Nanobody variants against the UPF0102 protein NCTC11190_00252

The target, UPF0102 protein NCTC11190_00252 from Rikenellaceae: MTGRIDIGMQGEELAAAYLSAWGWSIAARRWRDGTPHGLKTDIDIVALSPDGVYHFVEVKTRTAAPGPDRRPEAAVTPAKAQRMIRAAERYMAAGKLDGEIAIDLIAVVLDGGSETPVIRYYADVAR

The starting nanobody: QVQLVETGGGLVQPGGSLRLSCTASGFTFSIILSNWVRQAPGKGLEWLSSISSRSGSELYADSVKGRFTISRDNAKNTLYLQMNSLQPDDTAVYFCAKETPVGPNLKEMYWGQGTQVTVSS

Predicted complex (target, then binder):
């Protein structure tokens, strides 16, 4: 078994490391609005940029087939975007937080011919 | 073809020092952030340090602040990590990671293959 990064590592850990590399704070991971009985995560990562914007980040991990560079285009559907906006508003309300929000996407892409990830950061995907 | 190649790892005794290098090639856009990240066996990724290409501002994780120093030589397109006072829990694969903008609202971060650092007596 070979790999430059542990193959079992989850894409959320890579995404969190990526955001931390920019000096962003990770305010929450796998945040759920509501009871713990619901097992689904409402927001994968909540991060705070140094300029005070709360970023609500969807993380997608995928393996691409060998070949030309592939980029996920519409990874966040309008329905998913609406759910993320509502979850973000509830997060802000629960914490009595005030400020600008953004809905972002991070794609963690493992090329089938490469053992190293490419992280793609798509800003402001809910507009 | 983007390539990042780390060198300078190896076996060192506790208290020792190593200097890691990362040489970049194949980027079509300017690099805006350069980073060192490590992964100890069976652990997740740990961000260590970043340097901004434009401002030269340096950031360090608390776990390495004061012991590790990030620097660069733009003429050689090389990123460095000077690691001093190494301890056994610094044992890990160390990766160079560099970010570039590739379109409106889109950034990509590329990673090297890593270099092994082992600290043991």
């Amino acid at each position: 078994m070979t790999g430059r990064i542990d193959i079992g590592m989850q894409g959320e850990e890579l995404a969190a490391a990526y955001l931390s590399a920019w000096g962003w704070s990770i305010a929450a991971r796998r945040w759920r609005d509501g009871t713990p009985h619901g097992l689904k995560t409402d927001i994968d990562i909540v991060a705070l940029s140094p300029d005070g914007v709360y970023h609500f980040v969807e993380v997608k991990t995928r393996t691409a087939a060998p070949g030309p560079d592939r980029r996920p285009e519409a990874a966040v559907t309008p329905a998913k975007a609406q759910r993320m906006i509502r979850a973000a508003e509830r997060y802000m309300a629960a914490g009595k937080l005030d400020g600008e929000i953004a809905i972002d996407l991070i794609a963690v892409v493992l090329d089938g011919g490469s053992e190293t990830p490419v992280i793609r950061y798509y800003a402001d995907v809910a507009r | 073809q983007v390539q990042l190649v780390e060198t300078g790892g190896g076996l060192v005794q506790p208290g020792g020092s190593l200097r890691l290098s990362c040489t970049a090639s194949g980027f079509t856009f300017s690099i805006i952030l350069s980073n060192w990240v490590r992964q100890a066996p069976g652990k997740g990724l740990e961000w260590l340090s970043s340097i901004s290409s434009r401002s030269g501002s340096e950031l360090y994780a608390d776990s390495v602040k004061g012991r590790f120093t990030i620097s660069r030589d733009n003429a050689k397109n090389t990123l460095y990590l000077q690691m001093n006072s190494l301890q056994p829990d610094d044992t890990a694969v160390y990766f160079c990671a560099k970010e570039t903008p590739v379109g409106p609202n889109l950034k990509e971060m590329y990673w090297g293959q890593g270099t092994q650092v082992t600290v043991s007596s």

The site comprised a target helix bearing L14, Y18, A21 and W22, the strand from V118 to A123, and the N-terminal loop. The nanobody's CDR3 ran along the strand, while CDR1, CDR2 and part of the framework faced the helix. Residues are numbered sequentially along each chain, not by an antibody scheme. All structures and binding effects here were computed, so they are plausible estimates rather than measurements. Each variant was made from, and compared with, the best design so far, the incumbent.

1. E108L, in CDR3, was predicted to impair binding. Leucine still lay against target V118 and R120 but could not replace the glutamate's salt bridge to R120, the likely cost. Binder N105 and K107 also lost their packing against the target strand.

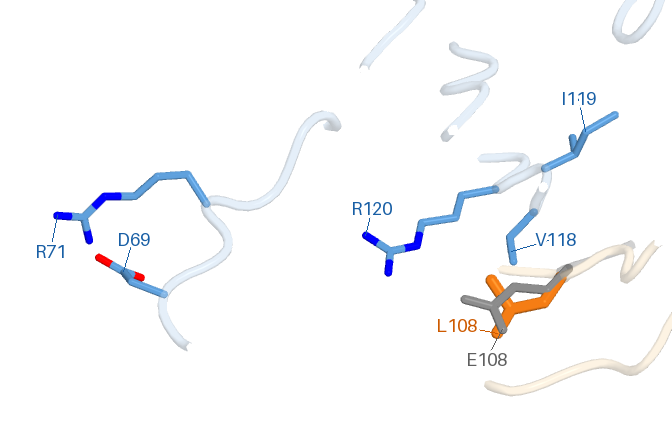
E108L near target D69, R71, V118, I119 and R120, with the old side chain gray, the new one orange and target residues blue. Dashes in these pictures mark polar contacts in a single prediction; the discussion ignores those that don't recur across predictions.

2. Y110D, also in CDR3, lowered predicted affinity. The tyrosine had rested on target V118, whereas the aspartate could not be placed reliably. A short, charged side chain is presumably a poor cover for a nonpolar valine.

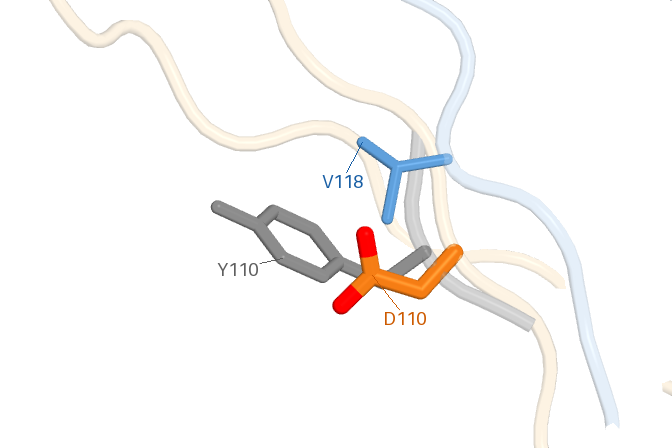
Y110D beside target V118.

3. With E99Y, near the start of CDR3, the nanobody was predicted to bind far more weakly. The glutamate had lain against target Y18 and W22 and hydrogen-bonded to both. The tyrosine's position was uncertain, so it is only an inference that a rigid ring was too bulky beside these aromatics.

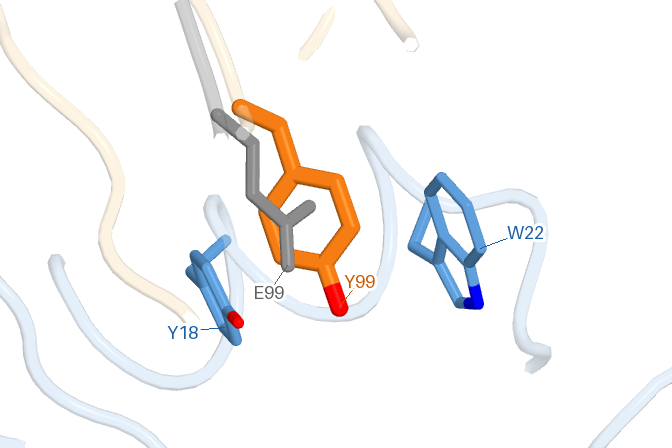
E99Y with target Y18 and W22.

4. G103S, in the middle of CDR3, outperformed the start in silico and became the incumbent. Neither residue touched the target consistently, and the contacts do not explain the gain, though replacing glycine may have restrained the loop. Binder N105 and K107 lost the same packing as in variant 1, which suggests that it mattered little there.

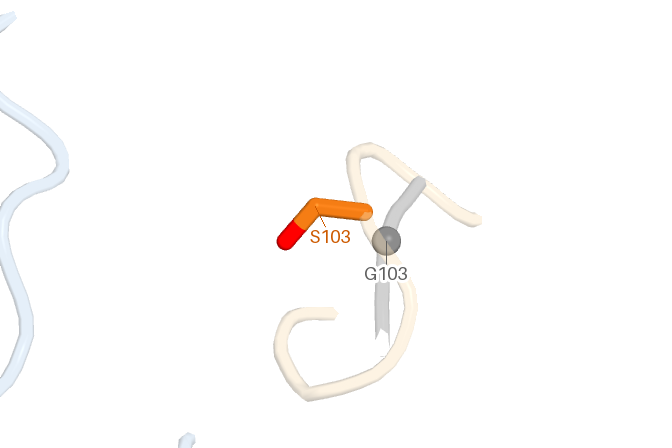
G103S, with no target residue near enough to be drawn.

5. L106E, further along CDR3, was expected to hurt badly. Leucine had nestled against target R70, R120 and Y122. Glutamate kept only Y122, adding a hydrogen bond to it, and formed no salt bridge with either arginine. Those arginines apparently served here as a packing surface, and new backbone hydrogen bonds from binder Q113 and G114 to the target's N-terminal loop did not compensate.

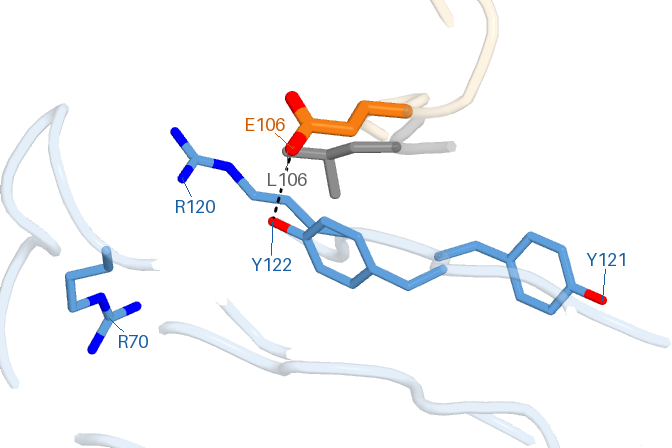
L106E among target R70, R120, Y121 and Y122.

6. Combining S50F in CDR2 with M109P in CDR3 made predicted affinity much lower. The serine had hydrogen-bonded to the backbone of target A21, while the methionine had touched target Y18 and paired backbone to backbone with I119. Neither replacement had a well-defined position. Phenylalanine lacks the hydroxyl and proline lacks the amide hydrogen used in strand pairing, so either could have been responsible.

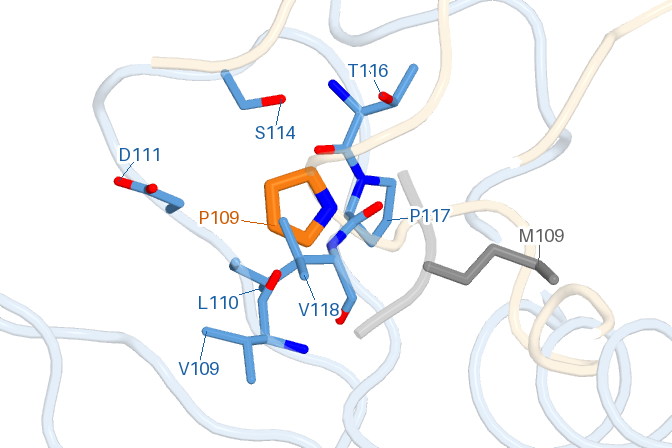
M109P, with the variant laid onto the earlier design's pose, near target V109, L110, D111, S114, T116, P117 and V118.

7. N35V in CDR1 and E99M in CDR3 were together predicted to improve binding, and both were carried forward. Valine settled against target A21, which asparagine had only grazed. Methionine gave up the hydrogen bonds to target Y18 and W22 but stayed in contact with both. This face of the helix seemed to suit nonpolar partners, although the credit cannot be divided between the edits.

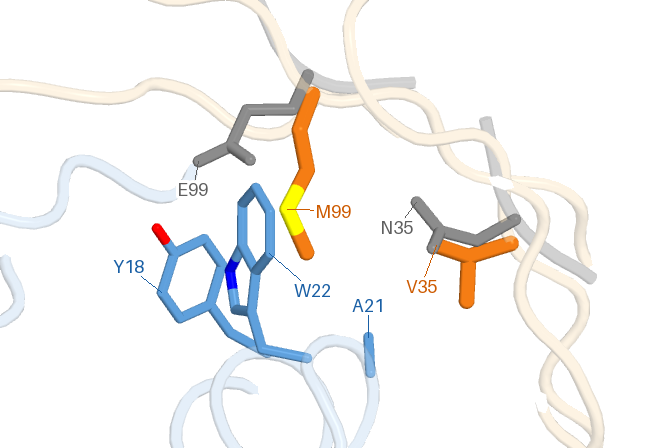
N35V and E99M with target Y18, A21 and W22.

8. L33F in CDR1 with L59D in CDR2 underperformed by a wide margin in silico. Binder L33 had spanned target A21 and W22, but phenylalanine reached only A21, and aspartate lost L59's faint contact with the end of the helix. Binder I32 and V35 also came away from the target, and L45 lost a backbone hydrogen bond to target E13. The ring may have disturbed the fit, but the new charge could also have contributed.

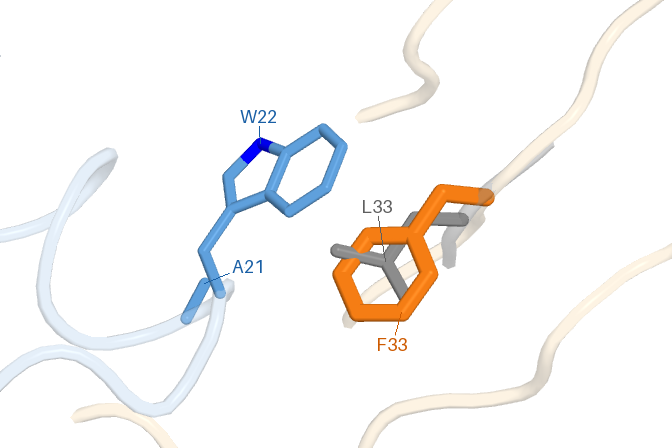
L33F beside target A21 and W22.

9. The CDR1 pair I32T and L33Y was predicted to impair binding severely. Threonine lost the isoleucine's contact with target W22, while tyrosine kept W22 but gave up A21. A new salt bridge from binder E108 to target R71 came with losses at target E13 and V118. Poorer coverage of the helix end is a plausible cause, with neither edit isolated.

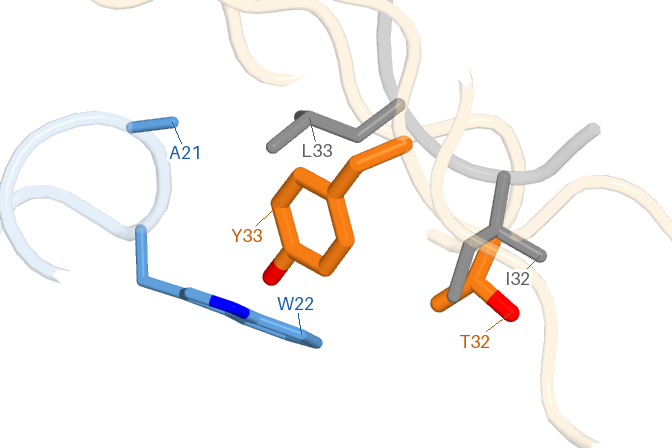
I32T and L33Y with target A21 and W22.

10. Predicted affinity fell steeply with M109E in CDR3. The backbone hydrogen bond to target I119 survived, as did contact with Y18, but packing against I119 disappeared, and binder K107 left target W22. Strand pairing alone thus seemed insufficient, probably because a carboxylate is costly to strip of water in such nonpolar surroundings.

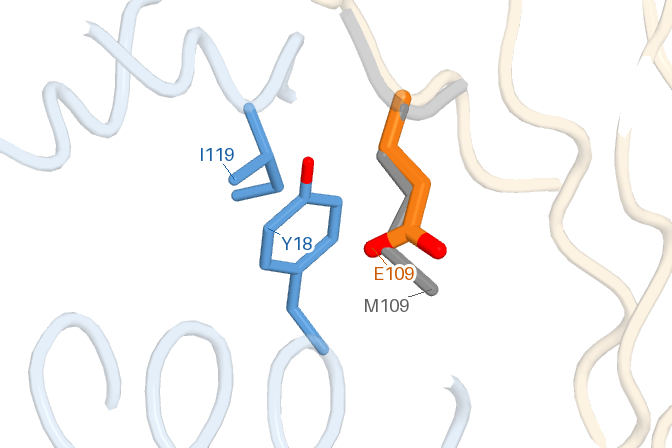
M109E with target Y18 and I119.

11. The I32P variant, altered in CDR1, was predicted to bind much more weakly. Like threonine before it, proline failed to keep the isoleucine's contact with target W22. This time the edit stood alone, which strengthened the case for that contact, although proline may also have distorted the loop.

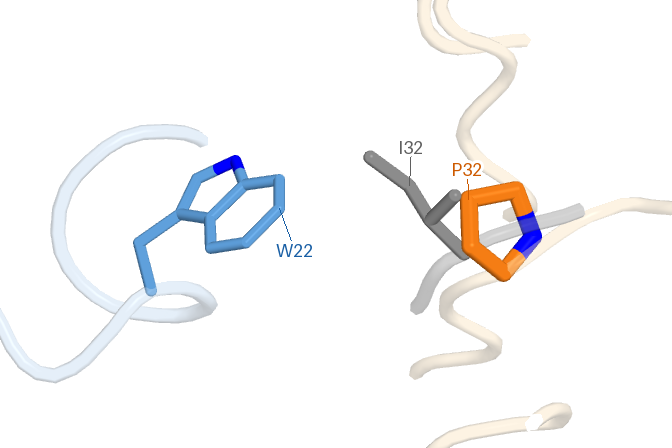
I32P beside target W22.

12. S50M, in CDR2, was expected to hurt greatly. The serine's hydrogen bond to the backbone of target A21 gave way to glancing contact with A21 and W22. Binder I32 also parted from target W22, and binder L45 no longer packed against target E13, as though the longer side chain had nudged the helix away.

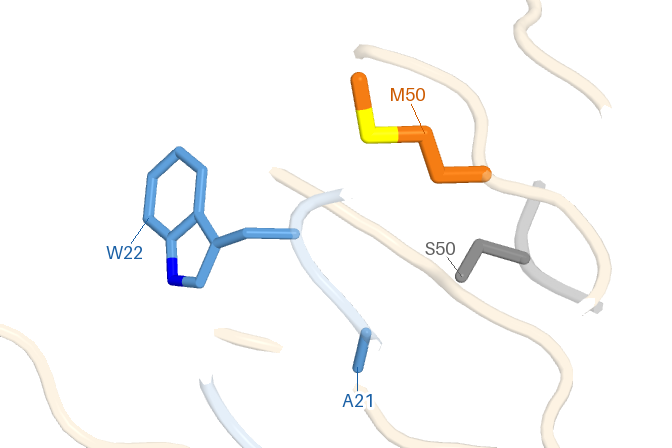
S50M near target A21 and W22.

13. With M99I in CDR3, the nanobody was predicted to bind more tightly, and this variant became the incumbent. Isoleucine met the same target residues as methionine, Y18 and W22, so the contacts alone do not explain the difference. A compact, branched side chain may have fitted the rings better while giving up less flexibility on binding.

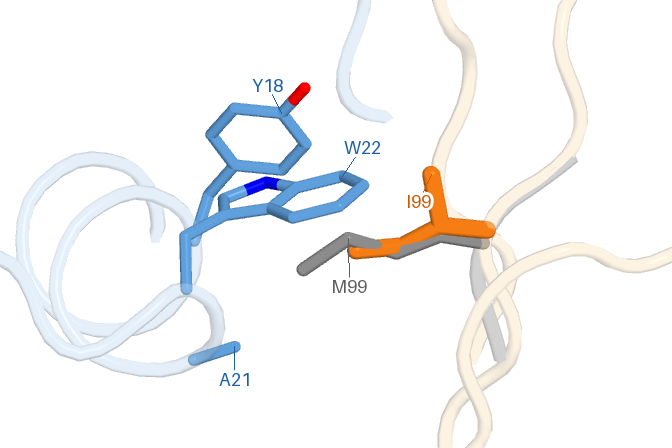
M99I with target Y18, A21 and W22.

14. Y110F, in CDR3, left predicted affinity essentially unchanged and was not kept. Either ring rested on target V118. Taken with the aspartate in variant 2, this suggested that the ring was the useful part and the hydroxyl dispensable.

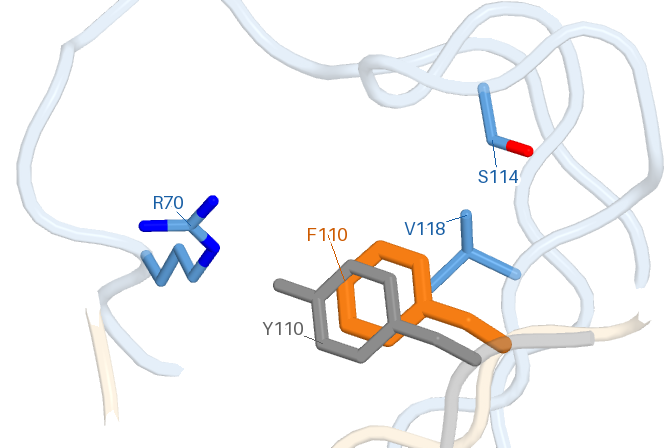
Y110F near target R70, S114 and V118.

15. V35Y, in CDR1, badly underperformed the incumbent in silico. Tyrosine still touched target A21, as valine had, but binder framework residue W111 lost contact with target A17, a helical turn away. The space over the alanine probably could not take a ring without unsettling its neighbours.

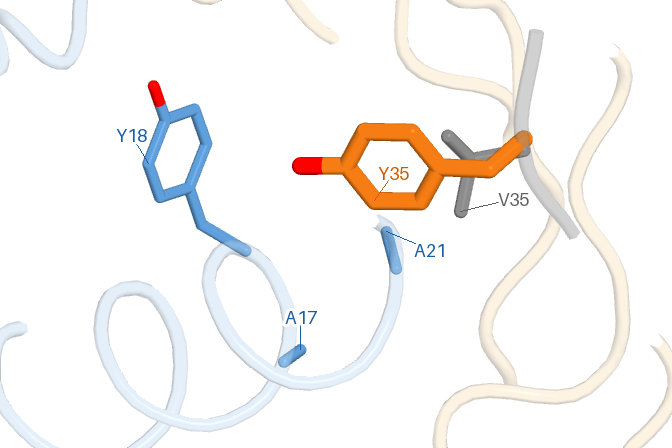
V35Y with target A17, Y18 and A21.

16. S50F, now on its own, gave far lower predicted affinity. The ring leaned on target A21, but the serine's hydrogen bond to that residue's backbone was gone. As with methionine, added bulk and the missing hydroxyl were both plausible causes. This edit could have accounted for variant 6, leaving the separate effect of M109P unknown.

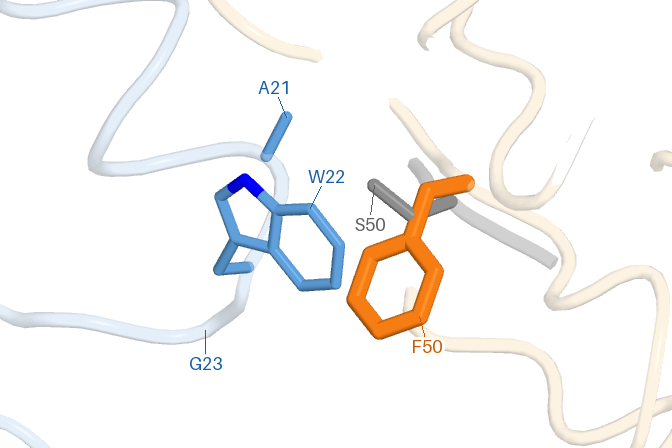
S50F near target A21, W22 and G23.

17. L33N, in CDR1, was predicted to impair binding. Asparagine stayed against target W22 and exchanged the leucine's packing on A21 for a hydrogen bond to its backbone. Binder S50 and L59 gained contact with the helix, while V93 and W111 lost target G3 and A17, respectively. The new bond apparently did not repay the loss of nonpolar surface.

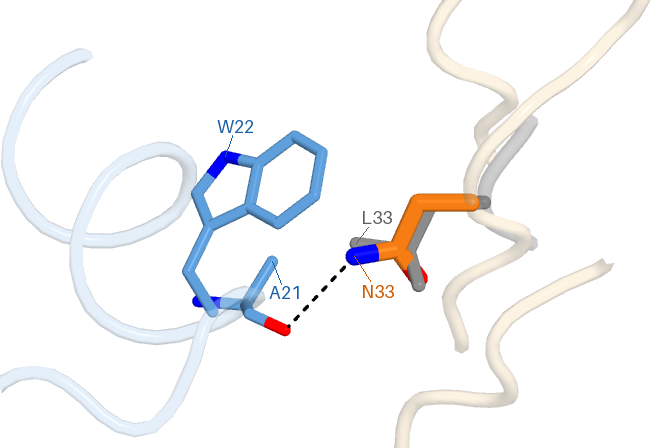
L33N beside target A21 and W22.

The best design overall was variant 13, which carried N35V, E99I and G103S. Its interface was modelled with confidence, and it was predicted to bind far more tightly than the start.

Its sequence: QVQLVETGGGLVQPGGSLRLSCTASGFTFSIILSVWVRQAPGKGLEWLSSISSRSGSELYADSVKGRFTISRDNAKNTLYLQMNSLQPDDTAVYFCAKITPVSPNLKEMYWGQGTQVTVSS

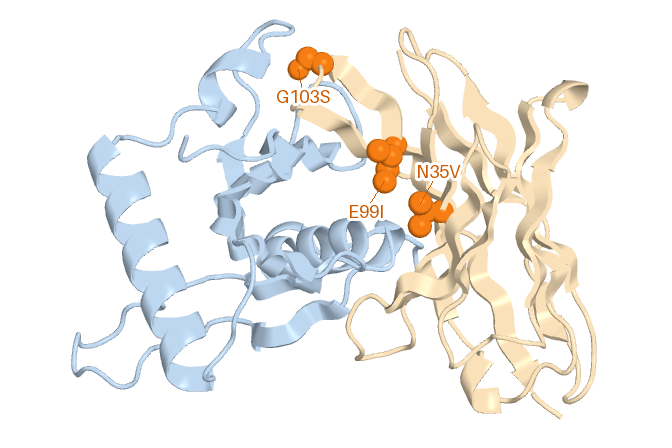
The whole final complex, with the target pale blue, the binder pale orange and the side chains that differ from the start as orange spheres.

Over target Y18, A21 and W22, the predictions favored aliphatic side chains of moderate size: isoleucine at binder positions 32 and 99, leucine at 33 and valine at 35, though the valine's predicted benefit over asparagine was never isolated. Beside them, they favored a small serine at 50, hydrogen-bonded to the target backbone.

Along the target strand, the favored design paired backbones through binder N105, K107 and M109. The preferred side chains were leucine at 106, methionine at 109, an aromatic ring at 110 and glutamate at 108, which ended up in salt bridges with target R70 and R120. Serine was preferred to glycine at 103 despite making no lasting contact. Binder framework residues L45, W47, F95 and W111 added further packing but were never varied.

The predictions argued against aromatic rings at 35, 50 and 99, and probably at 33, and against methionine at 50 or proline at 32. They also disfavored acidic residues at 106, 109 and 110, removing the acid at 108, and trading nonpolar packing for a new hydrogen bond at 33 or 106.